Mutating a minibinder against a PqqD family chaperone

The binder covers a surface made of the target's strands, the loops beside them and neighbouring helices, where aromatic side chains mix with polar and acidic ones. The target is the lasso peptide biosynthesis PqqD family chaperone from Actinomyces, possibly just one domain of it, and the binder is a 73-residue miniprotein. Every structure and binding outcome here is computed, and nothing has been measured.

Target sequence: MANKKAAPLRVQTDYGEVALAPKSGKYWHLNSTAAQILDELQSGGDARSATDALVATYGISAEQASRDVASTIASLHREGLV

Starting binder: NEELFELDEPGPNIMPIPEAIKRFKKMIRIWKKLLKKSDLSPEMREELEEALKMAQNTLKVYEKAAKLQKEAQ

Each variant is made from, and compared with, the best design so far, called the working design. All mutations are in the binder.

1. Q: If P12R and I17T were adopted, would they be worth keeping for binding purposes? A: No, predicted binding declines sharply. Binder I17, in the first helix, packs against target V18, Y27, W28 and H29, with a backbone hydrogen bond to Y27, while the binder's loop residue P12 only grazes target N31. The variant cannot be placed reliably on the target. A small, polar threonine probably suits that largely aromatic patch poorly, but either mutation could be responsible.

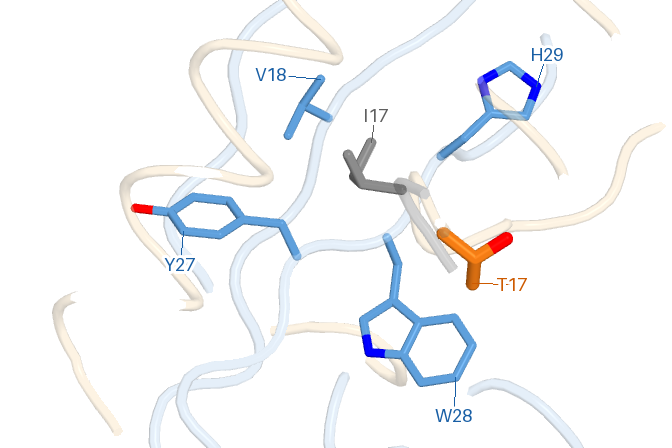
I17T laid onto the earlier pose beside target V18, Y27, W28 and H29, with the old side chain gray, the new one orange and target residues blue. Throughout, dashed lines are the polar contacts of just the one model drawn; only those that persist from model to model count as bonds in the text.

2. Q: How would you characterise the modelled effect of I17K with N57H? A: Strongly unfavourable, again with no trustworthy pose. Binder N57, in the second helix, makes only glancing contact with target D14. Suspicion therefore falls on lysine, which would bring a charge to the patch isoleucine covers, though the two effects are not separated.

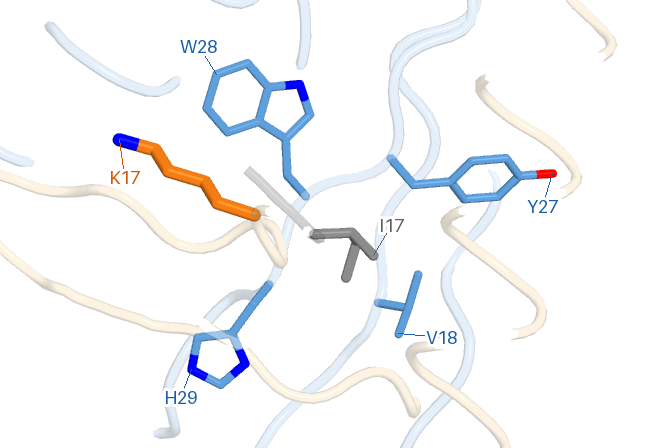
I17K laid onto the earlier pose beside target V18, Y27, W28 and H29.

3. Q: How is the predicted thermodynamic favourability of binding affected by T58V? A: It goes down. Valine packs against target T13 and Y15 from the second helix, as threonine does, but binder V61 loses its contact with target T13. The side chains are similar in size, so threonine's hydroxyl may suit these partly polar neighbours better than a methyl, although no hydrogen bond from it appears.

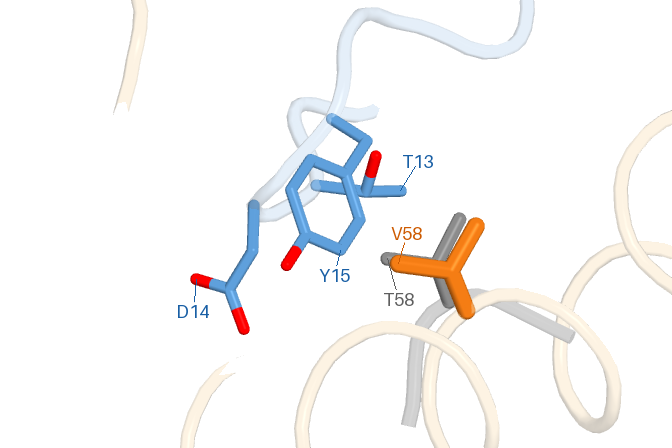
T58V with target T13, D14 and Y15.

4. Q: How does predicted binding shift, if at all, with M54K? A: It shifts upward, and this becomes the working design. Both side chains lie against target D14 and Y15 from the second helix. Lysine keeps a long nonpolar stem for packing and adds a positive charge that plausibly complements the aspartate. Binder L7 also gains contact with target Y15, and binder Y62 a hydrogen bond to the backbone of target E17.

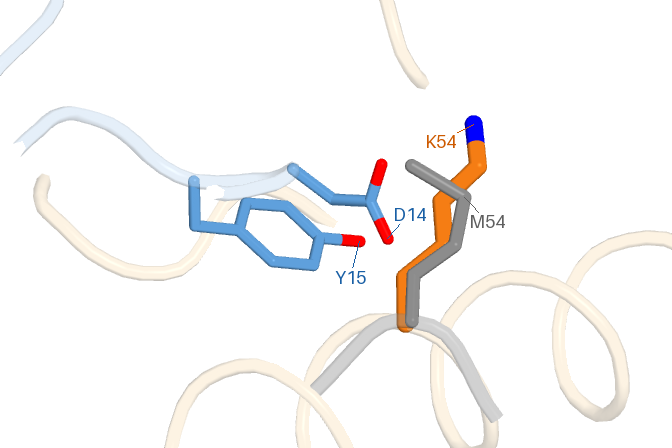
M54K with target D14 and Y15.

5. Q: Would G11H with N13I be considered an affinity-maturing change? A: Yes, predicted affinity matures, and both loop mutations are carried forward. Where glycine has no steady contact, H11 hydrogen-bonds to target D68 and, through backbone, to N31. I13 keeps its backbone pairing with target N31 but gives up asparagine's hydrogen bond to T72 and packing on T33. Binder P10 now reaches target Y58 and I60, and P12 reaches T33, while binder I14 leaves target S75. The loop seems better seated, though neither mutation can be credited alone.

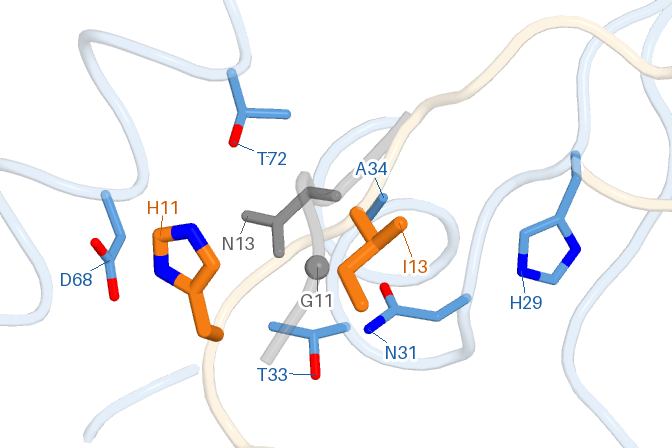
G11H and N13I with target H29, N31, T33, A34, D68 and T72.

6. Q: If I17R were adopted, would it be worth keeping? A: No, predicted binding declines steeply. Arginine retains the backbone bond and packing with target Y27 but loses V18, W28 and H29. Binder L68 and Q69 also let go of target Y27 and K26, and a new contact from binder F24 to target H29 does not compensate. This lone mutation supports the inference from variants 1 and 2 that the site favours a hydrophobic side chain.

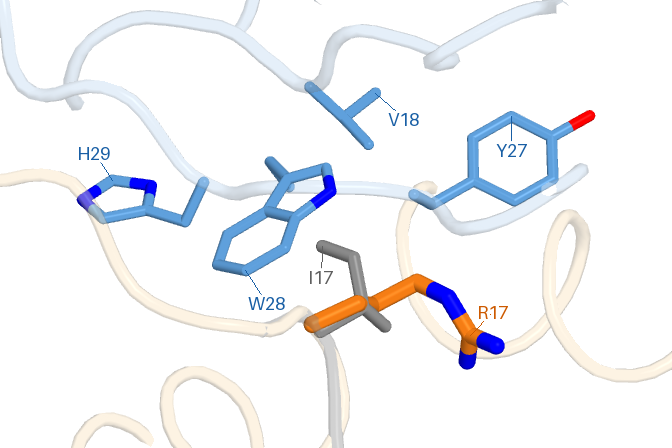
I17R with target V18, Y27, W28 and H29.

7. Q: How would you characterise the modelled effect of I13L with S38G? A: Very unfavourable. L13 still pairs with and packs against target N31, but it and binder H11 each lose a backbone hydrogen bond to that residue. Binder P10 leaves target Y58 and I60, while I14 regains target S75. Binder position 38 lies in a loop with no steady target contact before or after. Glycine there might loosen the fold, but this pair cannot assign the blame.

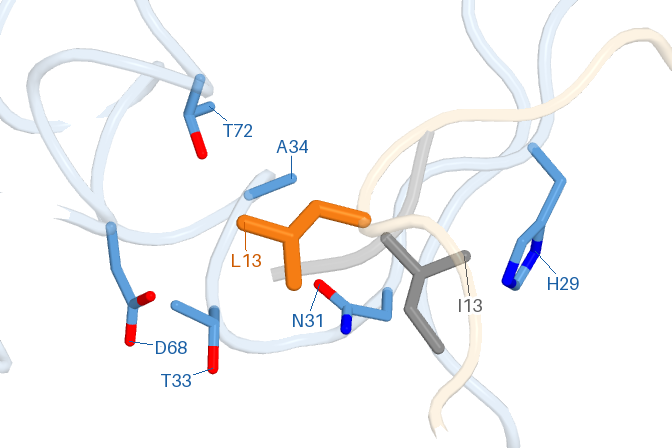
I13L with target H29, N31, T33, A34, D68 and T72.

8. Q: How is the predicted favourability of binding affected by K54E with A65G? A: It goes far down. Glutamate places a negative charge next to target D14 and loses lysine's packing on Y15. Glycine removes the methyl resting on target Y27, leaving little contact, and may destabilise the second helix. Repulsion and lost packing could both contribute.

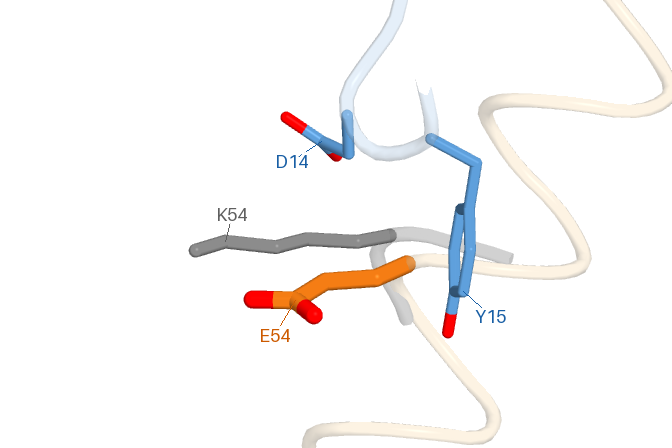
K54E with target D14 and Y15.

9. Q: How does predicted binding shift with H11R and P12D? A: It shifts sharply downward. In the working design, binder P12 nestles among target T33, A34, I37, D68 and T72, whereas aspartate merely brushes H29 and N31. R11 loses histidine's bonds to target N31 and D68 and finds no steady partner. Binder P10 leaves target Y58 and I60, and I13 loses a backbone bond to N31, though I14 regains S75. A compact, rigid proline probably fits this partly acidic hollow better than a carboxylate, but the mutations are not tested apart.

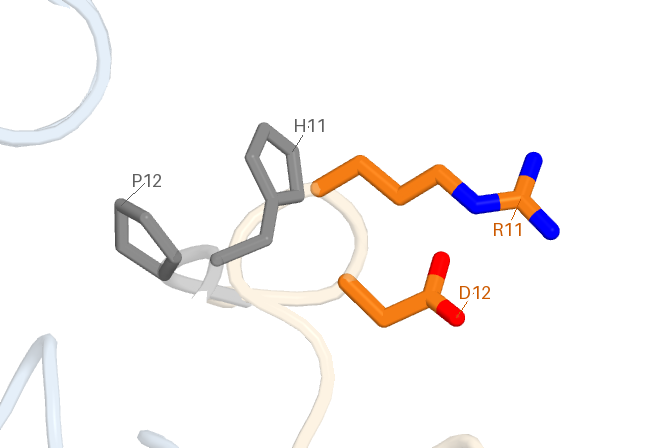
H11R and P12D, with the old binder laid onto the new pose and no target residue close enough to draw.

10. Q: Would E3V with E71A count as affinity-maturing? A: No, predicted affinity stays about flat, and the working design stands. Neither position, one in the opening loop and the other late in the second helix, touches the target steadily before or after. These negative charges appear to matter little to the interface.

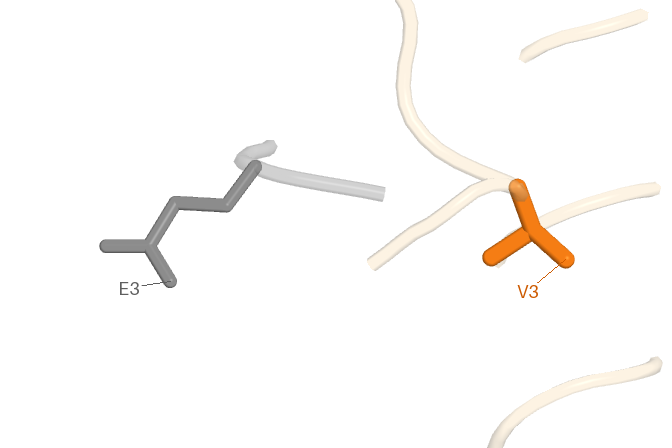
E3V, with the old binder laid onto the new pose and no target residue close enough to draw.

11. Q: If E9S and I13L were adopted, would they be worth keeping? A: Yes, predicted binding improves, and both join the working design. S9 keeps glutamate's backbone hydrogen bond to target T33, and L13 keeps all of isoleucine's contacts with target N31. Binder L4 and F5 gain packing on target H29 and Y15 respectively, while binder A20 loses H29. The opening loop may settle more closely, though neither mutation is isolated. Leucine is evidently tolerated here, which points to S38G, or its combination with leucine, as the trouble in variant 7.

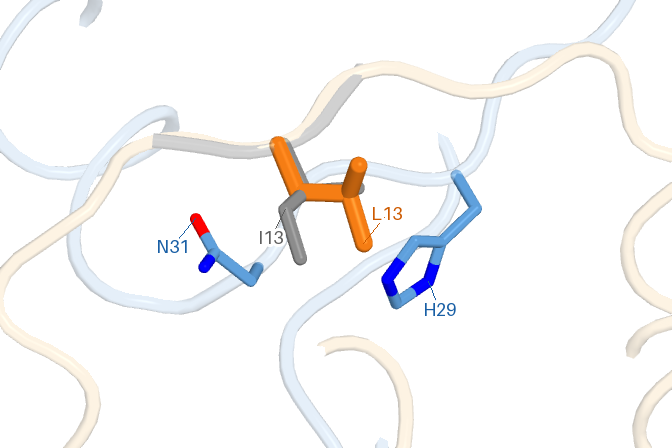
I13L with target H29 and N31.

12. Q: How would you characterise the modelled effect of K54R? A: Roughly neutral, so lysine stays. Arginine also packs against target D14 and Y15, although binder A51 loses its backbone hydrogen bond to Y15 and binder A55 its packing there. Alongside the methionine and glutamate results, this suggests that a long, positive side chain matters more than which one it is.

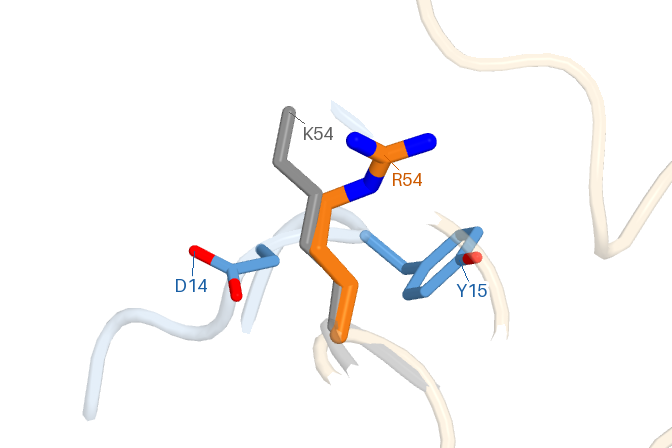
K54R with target D14 and Y15.

13. Q: How is the predicted favourability of binding affected by E46K? A: It is essentially unaffected, and the mutation is not kept. Neither side chain at this second-helix position makes steady contact with the target, so the charge reversal presumably has no partner to act on.

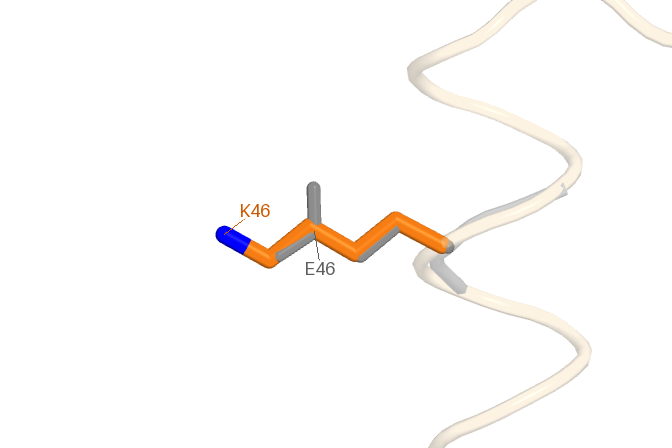
E46K, with no target residue close enough to draw.

14. Q: How does predicted binding shift with P16I and T58R? A: It shifts far downward, and no dependable pose emerges. Binder P16 ends the short strand and rests on target W28, while binder T58 fits against target T13 and Y15. Losing proline's ring could disturb the backbone, and arginine may be too bulky for a site where even valine fares worse. Either could account for the result.

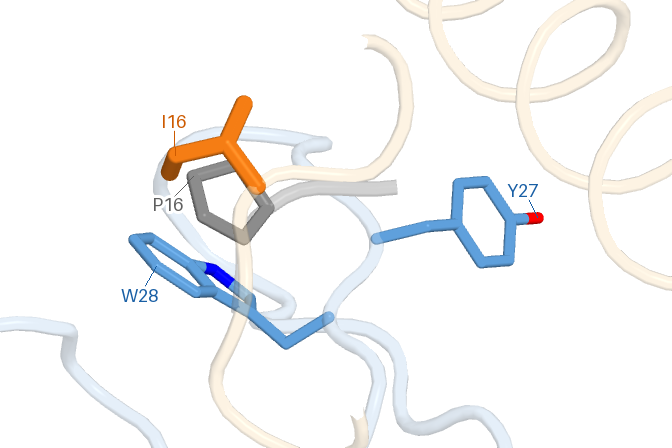
P16I laid onto the earlier pose beside target Y27 and W28.

15. Q: Would E47K with V61I count as affinity-maturing? A: No, predicted affinity barely moves, and neither is retained. Both are in the second helix, where position 47 has no steady target contact with either charge. Isoleucine packs on target T13 as valine does, and binder Y62 now touches T13 too. The extra carbon seems to be accommodated without clear benefit.

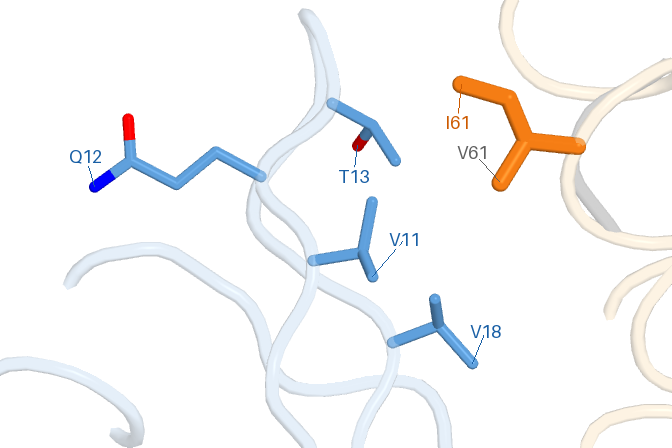
V61I with target V11, Q12, T13 and V18.

16. Q: If Y62R and L68V were adopted, would they be worth keeping? A: No, predicted binding declines. From the second helix, R62 keeps tyrosine's hydrogen bond and packing with target H29 and adds a bond to the backbone of Y15, but loses V18. The shorter V68 still touches target Y27. Binder H11 bonds to target D68 and binder A20 returns to H29, yet binder L4 and F5 lose target H29 and Y15. The new hydrogen bonds may not repay the lost nonpolar packing, though each mutation's share is unknown.

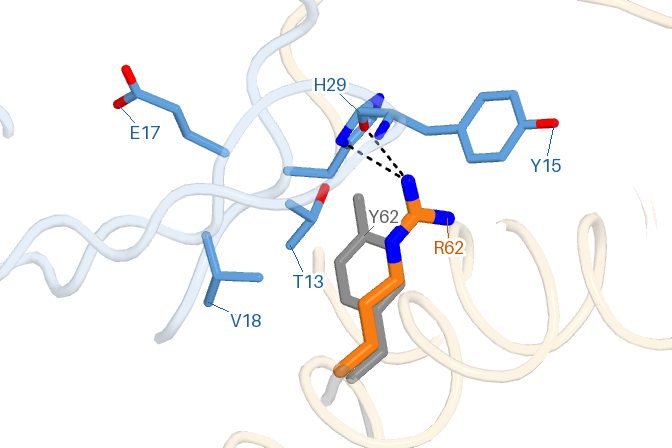
Y62R with target T13, Y15, E17, V18 and H29.

The best design overall is variant 11, which carries E9S, G11H, N13L and M54K relative to the start. It is predicted to bind far better than the starting binder, and its interface is modelled with confidence.

Final binder: NEELFELDSPHPLIMPIPEAIKRFKKMIRIWKKLLKKSDLSPEMREELEEALKKAQNTLKVYEKAAKLQKEAQ

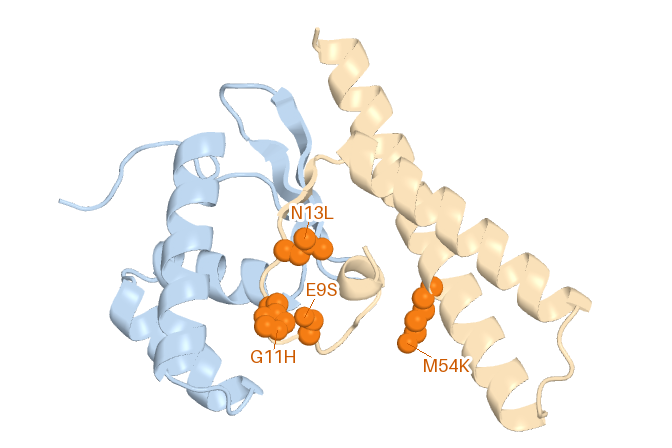
The final complex, with the target pale blue, the binder pale orange and side chains that differ from the start as orange spheres.

The predictions favour a binder whose backbone pairs with target N31, H29 and Y27 through binder positions 13, 15 and 17. Hydrophobic side chains flank that pairing: binder I14 against target W28, L30 and L76, P16 on W28 and, with the clearest evidence, I17 among V18, Y27, W28 and H29. In the preceding loop, the favoured combination has serine at 9, histidine at 11 and leucine at 13, with binder P10 on target Y58 and I60 and P12 in the hollow by T33, A34 and I37.

Along the second helix, the predictions favour lysine or arginine at 54 beside target D14 and threonine at 58 against T13 and Y15. Valine or isoleucine serves at 61, with binder Y62 over target V18 and H29 and binder A65 and L68 on target Y27. Charge changes at binder positions 3, 46, 47 and 71 offer little. The models argue against arginine at 17 and valine at 58. On the weaker evidence of paired mutations, they also discourage other polar residues at 17, an acid at 54, arginine at 11, 58 or 62, glycine at 38 or 65, and replacing the prolines at 12 and 16.